# Designing a minibinder against ribosomal protein L35Ae

The target is the 50S ribosomal protein L35Ae from green plants. Its binding site is a face of beta strands bearing aromatic and basic side chains, bordered by loops and the two ends of the chain.

Target sequence: MTKKENSPRLYVRAVVLGHKRGKSNVHEHTSLLQIENVQSKEDSKWYMGKRLVYIYKAKTLKNGSLYRSMWGRVTRPHGNTGVVRAKFKKNLPCTATGRRVRVFLYPSNI

The starting design is a helical minibinder of 85 residues: SLEEEEQFIINVILAIEESDESPGEVIIEKLEEAIKNGEADSPRMQKFAEKIKKVDPDDQEAIIEVFMEFVEGMMDEMMEEEEDQ

In silico complex, binder last:
Amino acid sequence: MTKKENSPRLYVRAVVLGHKRGKSNVHEHTSLLQIENVQSKEDSKWYMGKRLVYIYKAKTLKNGSLYRSMWGRVTRPHGNTGVVRAKFKKNLPCTATGRRVRVFLYPSNI
Amino acid sequence: SLEEEEQFIINVILAIEESDESPGEVIIEKLEEAIKNGEADSPRMQKFAEKIKKVDPDDQEAIIEVFMEFVEGMMDEMMEEEEDQ
């Protein structure tokens, strides 16, 4: 009966699975994400174009906070099991693998 | 500034995760806090604040949509800088 339980969700979670390699050097421009409760290519299509944020903790304060963000978008489906490709403004660091990103559900796009 | 807007969004997200209150209530609380601290001086932040005043505070989806319009504007400006050669 909390207000939060009866309210719309702003985002869902996704896990960074890794990135695509295209040449002898690692191409970190494309990240692979597993979005929670997305288990098919058809379900993943709803998330195309959705905004993403990766929030991480830095060593030094900025504006009174240790937290930083990296922003991106879901770009296209990857395979048939619900994995998606994403592009972030800057390449995610290797340490982001296995960590969570937030996938904004708004604006709604039906 | 984009940094000020970015930090506001981070603060909202982290507060939503820590709070039992609705996302809309957290958004409004953090906006009011930013205004009091003088951290909402950007044109986009002020436009967001003006729109929020017109929204029914009990209409969670309306609050979220206005917030996401603000987020989208910040992201588009940030991403456009990367695309400029």
């Amino acid at each position: 009966m909390t207000k939060k339980e009866n309210s719309p969700r702003l985002y869902v979670r996704a896990v960074v699975l890794g990135h695509k390699r295209g040449k002898s050097n690692v191409h970190e421009h494309t990240s692979l994400l597993q979005i929670e409760n997305v288990q098919s290519k058809e379900d993943s299509k709803w998330y195309m174009g959705k905004r993403l944020v990766y929030i991480y903790k830095a060593k030094t304060l900025k504006n009174g906070s240790l937290y930083r963000s990296m922003w991106g978008r879901v770009t296209r489906p990857h395979g048939n099991t619900g994995v998606v490709r994403a592009k972030f403004k800057k390449n995610l660091p290797c340490t982001a693998t296995g960590r969570r990103v937030r996938v904004f559900l708004y604006p709604s796009n039906i | 500034s984009l940094e000020e807007e970015e930090q506001f969004i981070i603060n909202v997200i982290l507060a939503i995760e820590e709070s039992d209150e609705s996302p809309g209530e957290v958004i409004i609380e953090k906006l009011e806090e930013a205004i009091k601290n003088g951290e909402a001086d950007s044109p986009r932040m002020q436009k967001f604040a003006e729109k929020i005043k017109k929204v029914d505070p009990d209409d969670q989806e309306a609050i979220i949509e206005v917030f996401m319009e603000f987020v989208e504007g910040m992201m588009d400006e940030m991403m456009e800088e990367e695309e400029d050669q």

Binder helices 1 and 4 cover target L10, W71, F104 and Y106, while the loop after helix 1 meets target K4. Each design makes one swap in the best design so far. Every effect on binding described here comes from a computed score of a modelled structure, and none of it was measured.

## Helix 1, its loop and helix 4

Q: Binder E65, on helix 4, rests against target Y106. What does E65D do?

A: The score is essentially unchanged, so the starting design stays. The shorter aspartate only grazes Y106, and binder Q7 loses a hydrogen bond to the backbone of target Y67. Neither contact seems decisive.

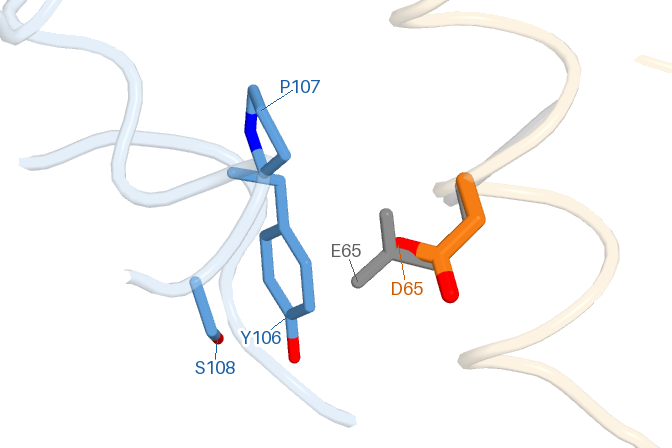
E65D is shown with the old side chain in gray, the new one in orange, and target Y106, P107 and S108 in blue. These views use one predicted model apiece and draw its polar contacts as dashes; a bond that most other predictions lack is treated as absent in the text.

Q: In helix 1, binder I10 lies across target Y67, R68 and S69. How does I10K fare?

A: It is about level by the score and is not kept. Lysine touches S69 and hydrogen-bonds to the Y67 backbone, while binder Q7 loses its bonds to target S65 and Y67. The gains and losses may cancel.

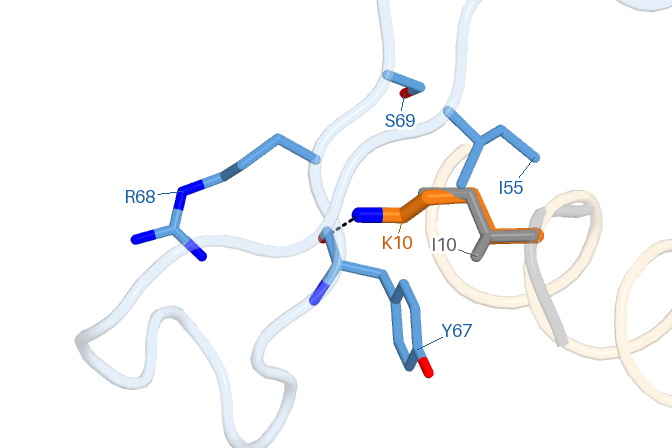
I10K is shown beside target I55, Y67, R68 and S69.

Q: What about I16V, where the binder's helix 1 backbone hydrogen-bonds to target K4?

A: Predicted binding hardly moves, and I16 stays. Valine makes the same bond, as is reasonable for a contact that uses the main chain.

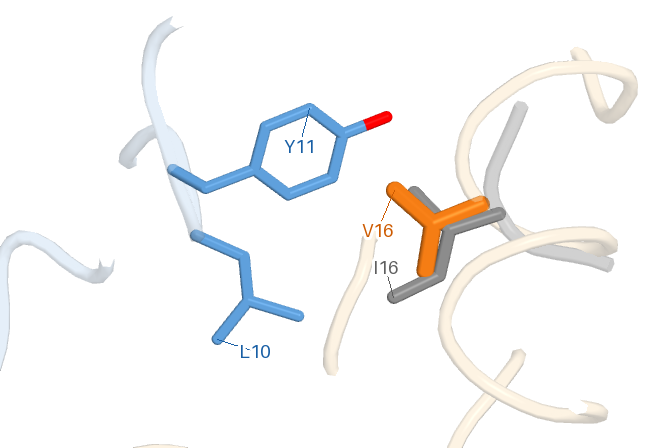
I16V is shown near target L10 and Y11.

Q: Binder E21, in the loop, only brushes target K4. Does reversing its charge with E21K matter?

A: Not appreciably by the score, so the swap is dropped. Lysine is just as loosely engaged, probably too loosely for its charge to count.

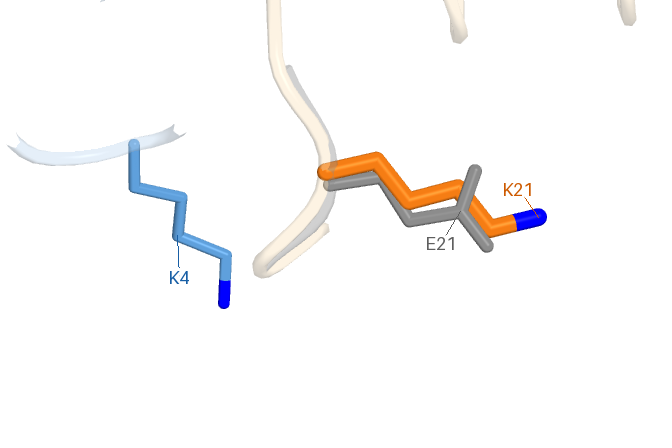
E21K is shown near target K4.

Q: Binder E17, on helix 1, forms a salt bridge with target R102 and both packs against and hydrogen-bonds to target Y11. What follows from E17D?

A: The two designs score alike, and E17 remains. Aspartate gives up the packing but preserves both polar links, which suggests that either acid can serve here.

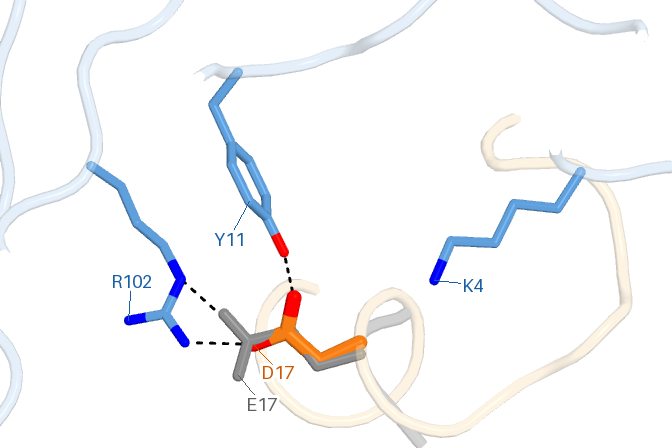
E17D is shown with target K4, Y11 and R102.

Q: Late in helix 4, binder M78 touches target W71 and K89. How does M78Q compare?

A: Predicted binding is about the same, leaving the starting design in place. Glutamine keeps K89 and lets go of W71, while binder E61 gains a hydrogen bond to target Y106. This particular contact with the tryptophan appears dispensable, or else is compensated.

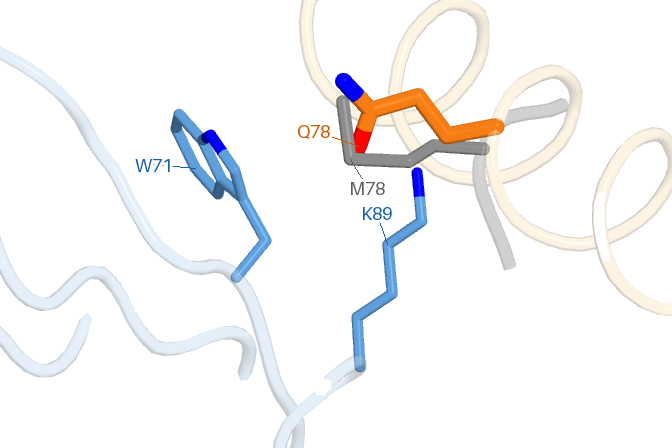
M78Q is shown beside target W71 and K89.

## The hydrophobic patch at target L10, W71 and F104

Q: Binder V71, midway along helix 4, sits against target W71. What happens with V71I?

A: The swap is predicted to boost binding, and this becomes the best design so far. Isoleucine still touches the tryptophan and also reaches target F104. Its extra carbon probably fills space between the two aromatic rings, burying more nonpolar surface.

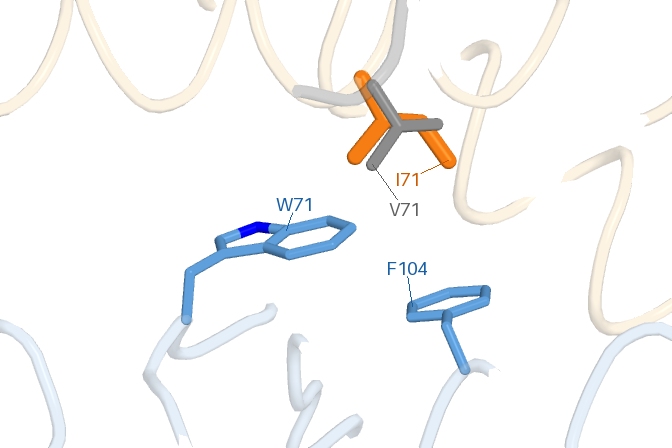
V71I is shown with target W71 and F104.

Q: Nearby, binder M74 also leans on target W71. What is the effect of M74Q?

A: This design is inferior by the score and is set aside. Glutamine finds no lasting contact with the target. Binder I71 also loses target F104, and binder M78 loses target W71, so methionine may support the whole nonpolar cluster.

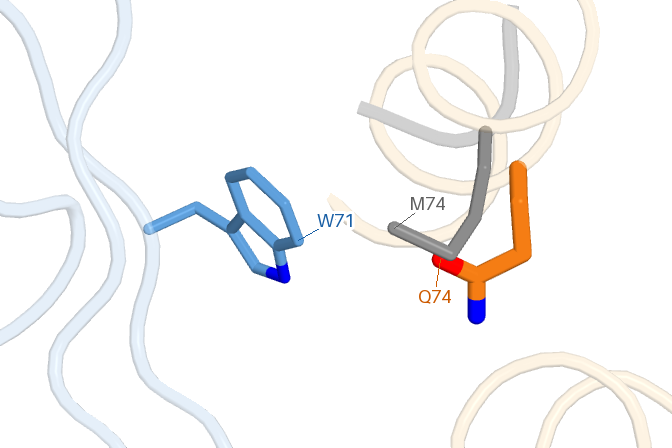
M74Q is shown near target W71.

Q: Binder F67, on helix 4, contacts target L10. How does the larger ring of F67W do?

A: It is predicted to diminish binding, so F67 stays. Tryptophan touches both L10 and target F104, but binder I16, S19 and D20 lose their backbone hydrogen bonds to target K4. The added bulk may shift the binder enough to cost the loop its hold.

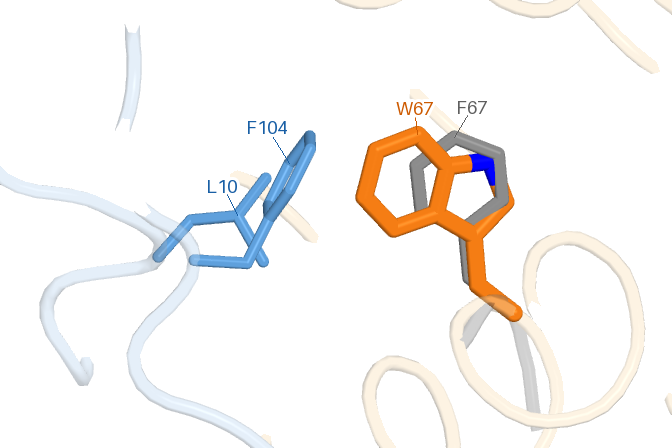
F67W is shown beside target L10 and F104.

Q: A turn earlier, binder I64 meets target P8 and Y106. What comes of I64V?

A: The score rates it inferior, and it is discarded. Valine retains only Y106. Binder E61 also loses P8, and hydrogen bonds from binder E6 and D20 to the target backbone disappear. Valine may be too short to seat this end of the helix.

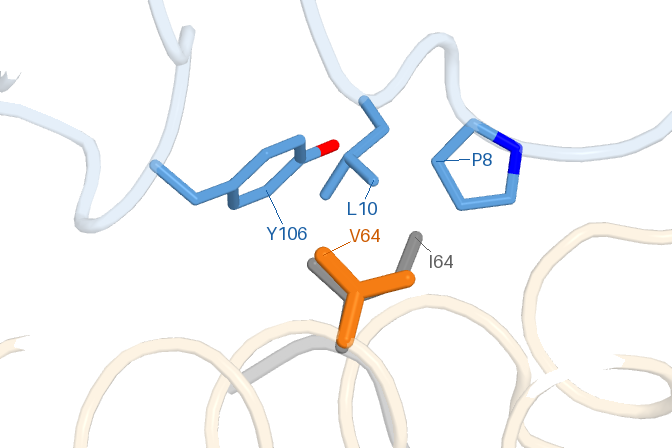
I64V is shown with target P8, L10 and Y106.

Q: From helix 1, binder I9 presses on target W71. What does I9M bring?

A: It is predicted to diminish binding sharply, and I9 is retained. Methionine still touches W71, so the local contact does not explain the drop. Farther off, binder I16 and D20 lose their hydrogen bonds to target K4, and binder E25 loses its salt bridge with target K3, perhaps because helix 1 sits differently.

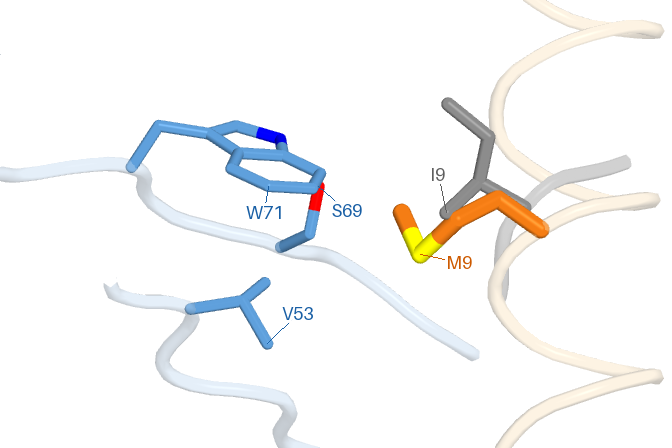
I9M is shown with target V53, S69 and W71.

## Around target Y106 and W71

Q: Binder E61, early in helix 4, touches target P8. How does the charge reversal E61R turn out?

A: It makes little difference to the score and is not adopted. Arginine settles against target Y106 instead, suggesting that this position accepts either charge.

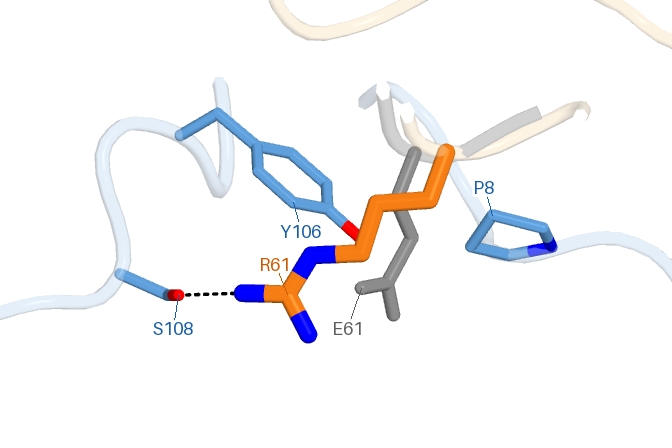
E61R is shown near target P8, Y106 and S108.

Q: In the best design so far, binder E65 only skims target Y106, P107 and S108. What does E65Y change?

A: Predicted binding holds steady, so E65 stays. Tyrosine packs against Y106 and P107 and hydrogen-bonds to the S108 backbone. With aspartate also neutral earlier, contacts from this position seem to add little.

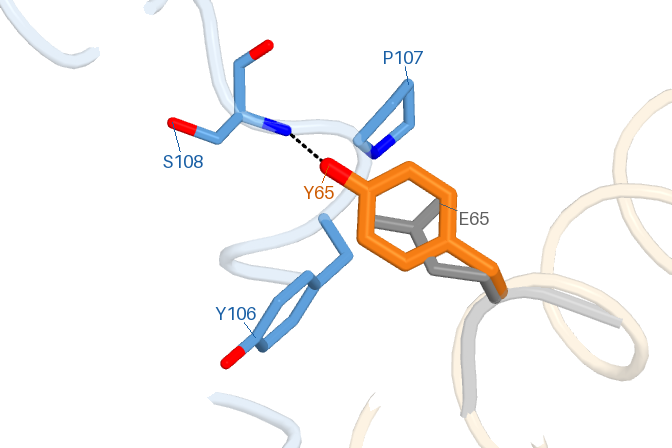
E65Y is shown beside target Y106, P107 and S108.

Q: What if binder M74, which rests on target W71, takes a branched nonpolar side chain through M74I?

A: The result is inferior by the score, and methionine stays. Like glutamine, isoleucine makes no stable target contact. The position apparently needs reach as well as nonpolar character, and methionine offers both.

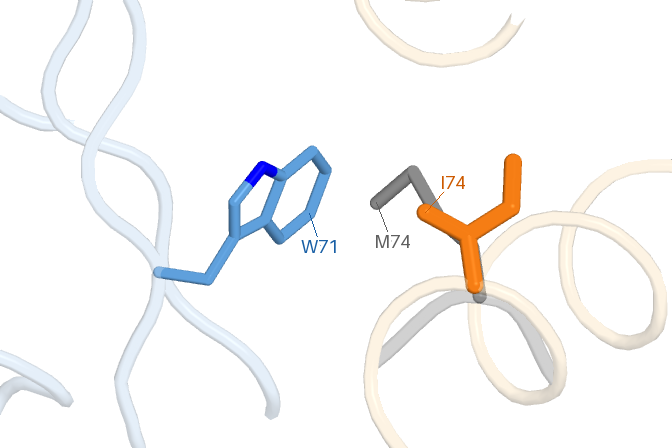
M74I is shown near target W71.

Q: Binder I71 bridges target W71 and F104. Where does I71W lead?

A: It is far inferior by the score and is rejected. The new ring keeps both partners and adds target V53, but binder E6 loses its contacts with target S69, and binder M75 parts from target R51. The space that suits isoleucine is probably too tight for tryptophan.

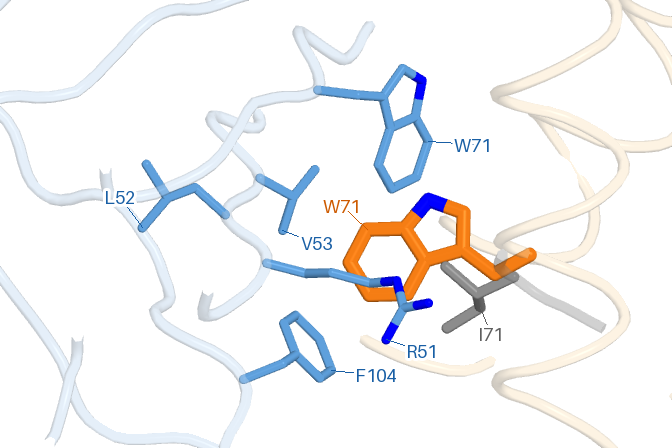
I71W is shown with target R51, V53, W71 and F104.

## Along the length of helix 4

Q: Binder I64 lies against target P8 and Y106. How does the polar swap I64N fare?

A: It is superior by the score and joins V71I in the best design so far. Asparagine trades P8 for target L10 and keeps Y106. Binder E65 now packs against Y106 and bonds to the backbone of target S108, and binder I13 reaches target Y11. Valine lost P8 without gaining L10, so the benefit may lie in how asparagine lets the helix settle.

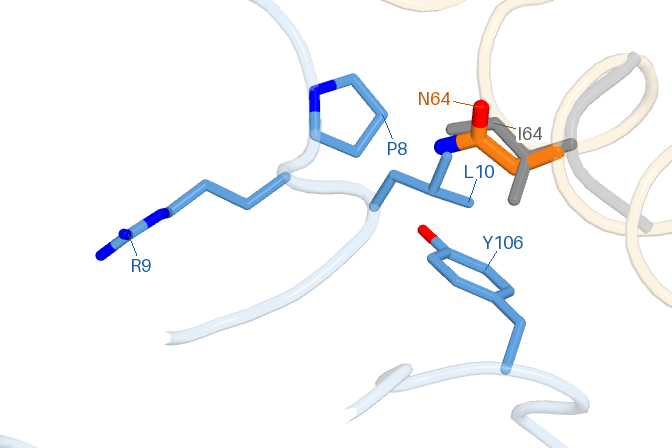
I64N is shown with target P8, R9, L10 and Y106.

Q: Near the far end of the helix, binder M79 touches target K89. What does trimming it with M79A do?

A: This is predicted to boost binding, and the swap is carried forward with V71I/I64N. Alanine has no steady contact of its own. Elsewhere, binder E72 gains a salt bridge with target R73 and binder E25 packs against target K3, while helix 1 loses some hydrogen bonds. Removing bulk may ease the fit, though these mixed changes give no clear explanation.

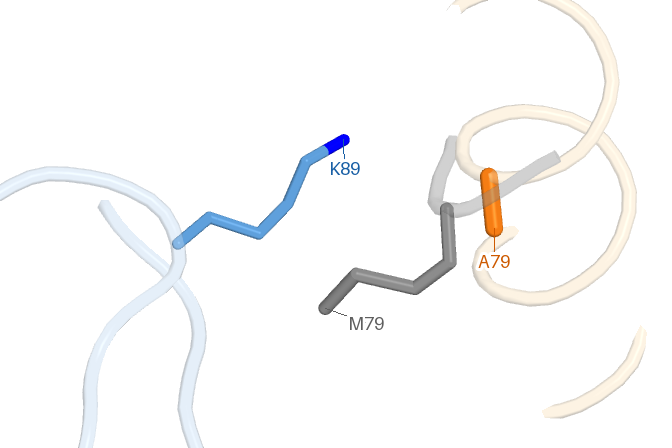
M79A is shown near target K89.

Q: At the other end, binder Q60 rests on target P8. What is the result of Q60S?

A: The design is much inferior by the score, so Q60 is kept. Serine still touches P8, but binder I16 and S19 lose their hydrogen bonds to target K4, and binder D20 leaves target T2. The longer glutamine may help hold the target's N-terminal segment beside the binder loop.

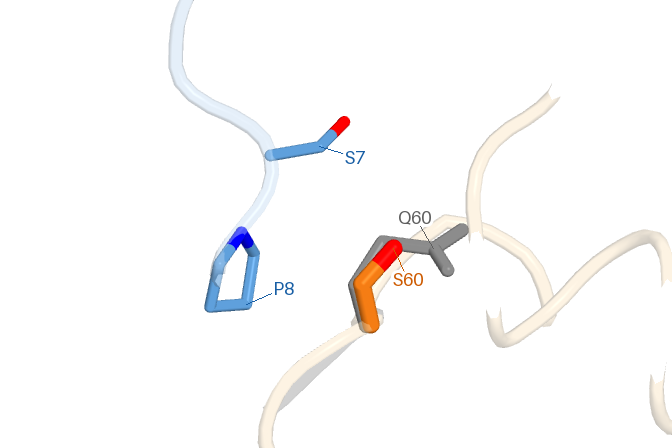
Q60S is shown beside target S7 and P8.

Q: Binder M68 nestles among target L10, R51, F104 and Y106. How does M68Q compare?

A: It is predicted to diminish binding greatly and is not kept. Glutamine touches only Y106, hydrogen-bonding to its backbone, and binder I16, S19 and D20 lose their bonds to target K4. A polar amide is probably a poor substitute for methionine in this largely nonpolar pocket.

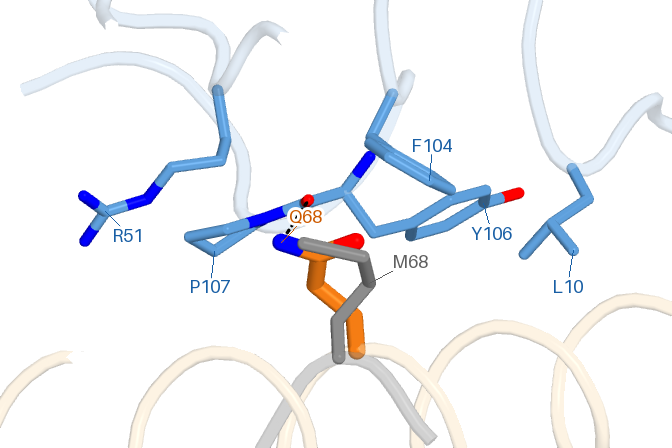
M68Q is shown with target L10, R51, F104 and Y106.

## The whole interface

The best design overall carries I64N/V71I/M79A. It is far superior to the start by the score, and its interface is modelled with confidence.

Final sequence: SLEEEEQFIINVILAIEESDESPGEVIIEKLEEAIKNGEADSPRMQKFAEKIKKVDPDDQEAINEVFMEFIEGMMDEMAEEEEDQ

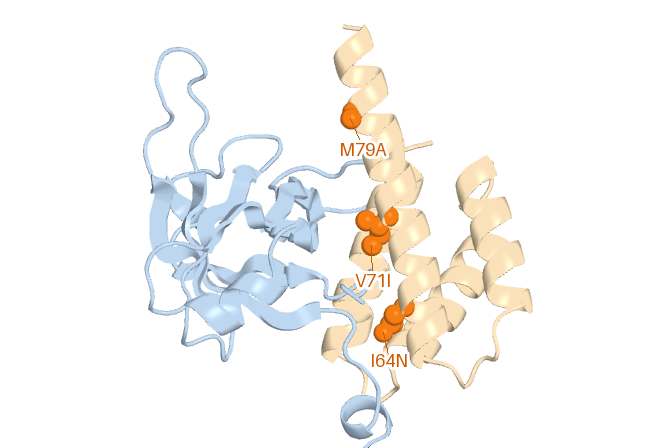
The final complex is shown with the target in pale blue, the binder in pale orange and the I64N/V71I/M79A side chains as orange spheres.

The predictions favor a closely fitted nonpolar core over target L10, W71, F104 and Y106. On the binder, that means isoleucine at 9 and 71, phenylalanine at 67, and methionine at 68 and 74. Around this core, they prefer glutamine at 60, asparagine at 64 and a small alanine at 79. Binder acids pair with the target's basic residues, including E17 with R102 and E72 with R51 and R73. Binder positions 10, 16, 17, 21, 61, 65 and 78 tolerate the swaps tried.

The predictions disfavor tryptophan at binder 67 or 71, glutamine at 68 or 74, methionine at 9, and the shorter side chains of Q60S, I64V and M74I. Several inferior designs lose backbone hydrogen bonds to target K4, well away from the swap itself, so any new local contact is best weighed against whether the binder loop keeps that hold.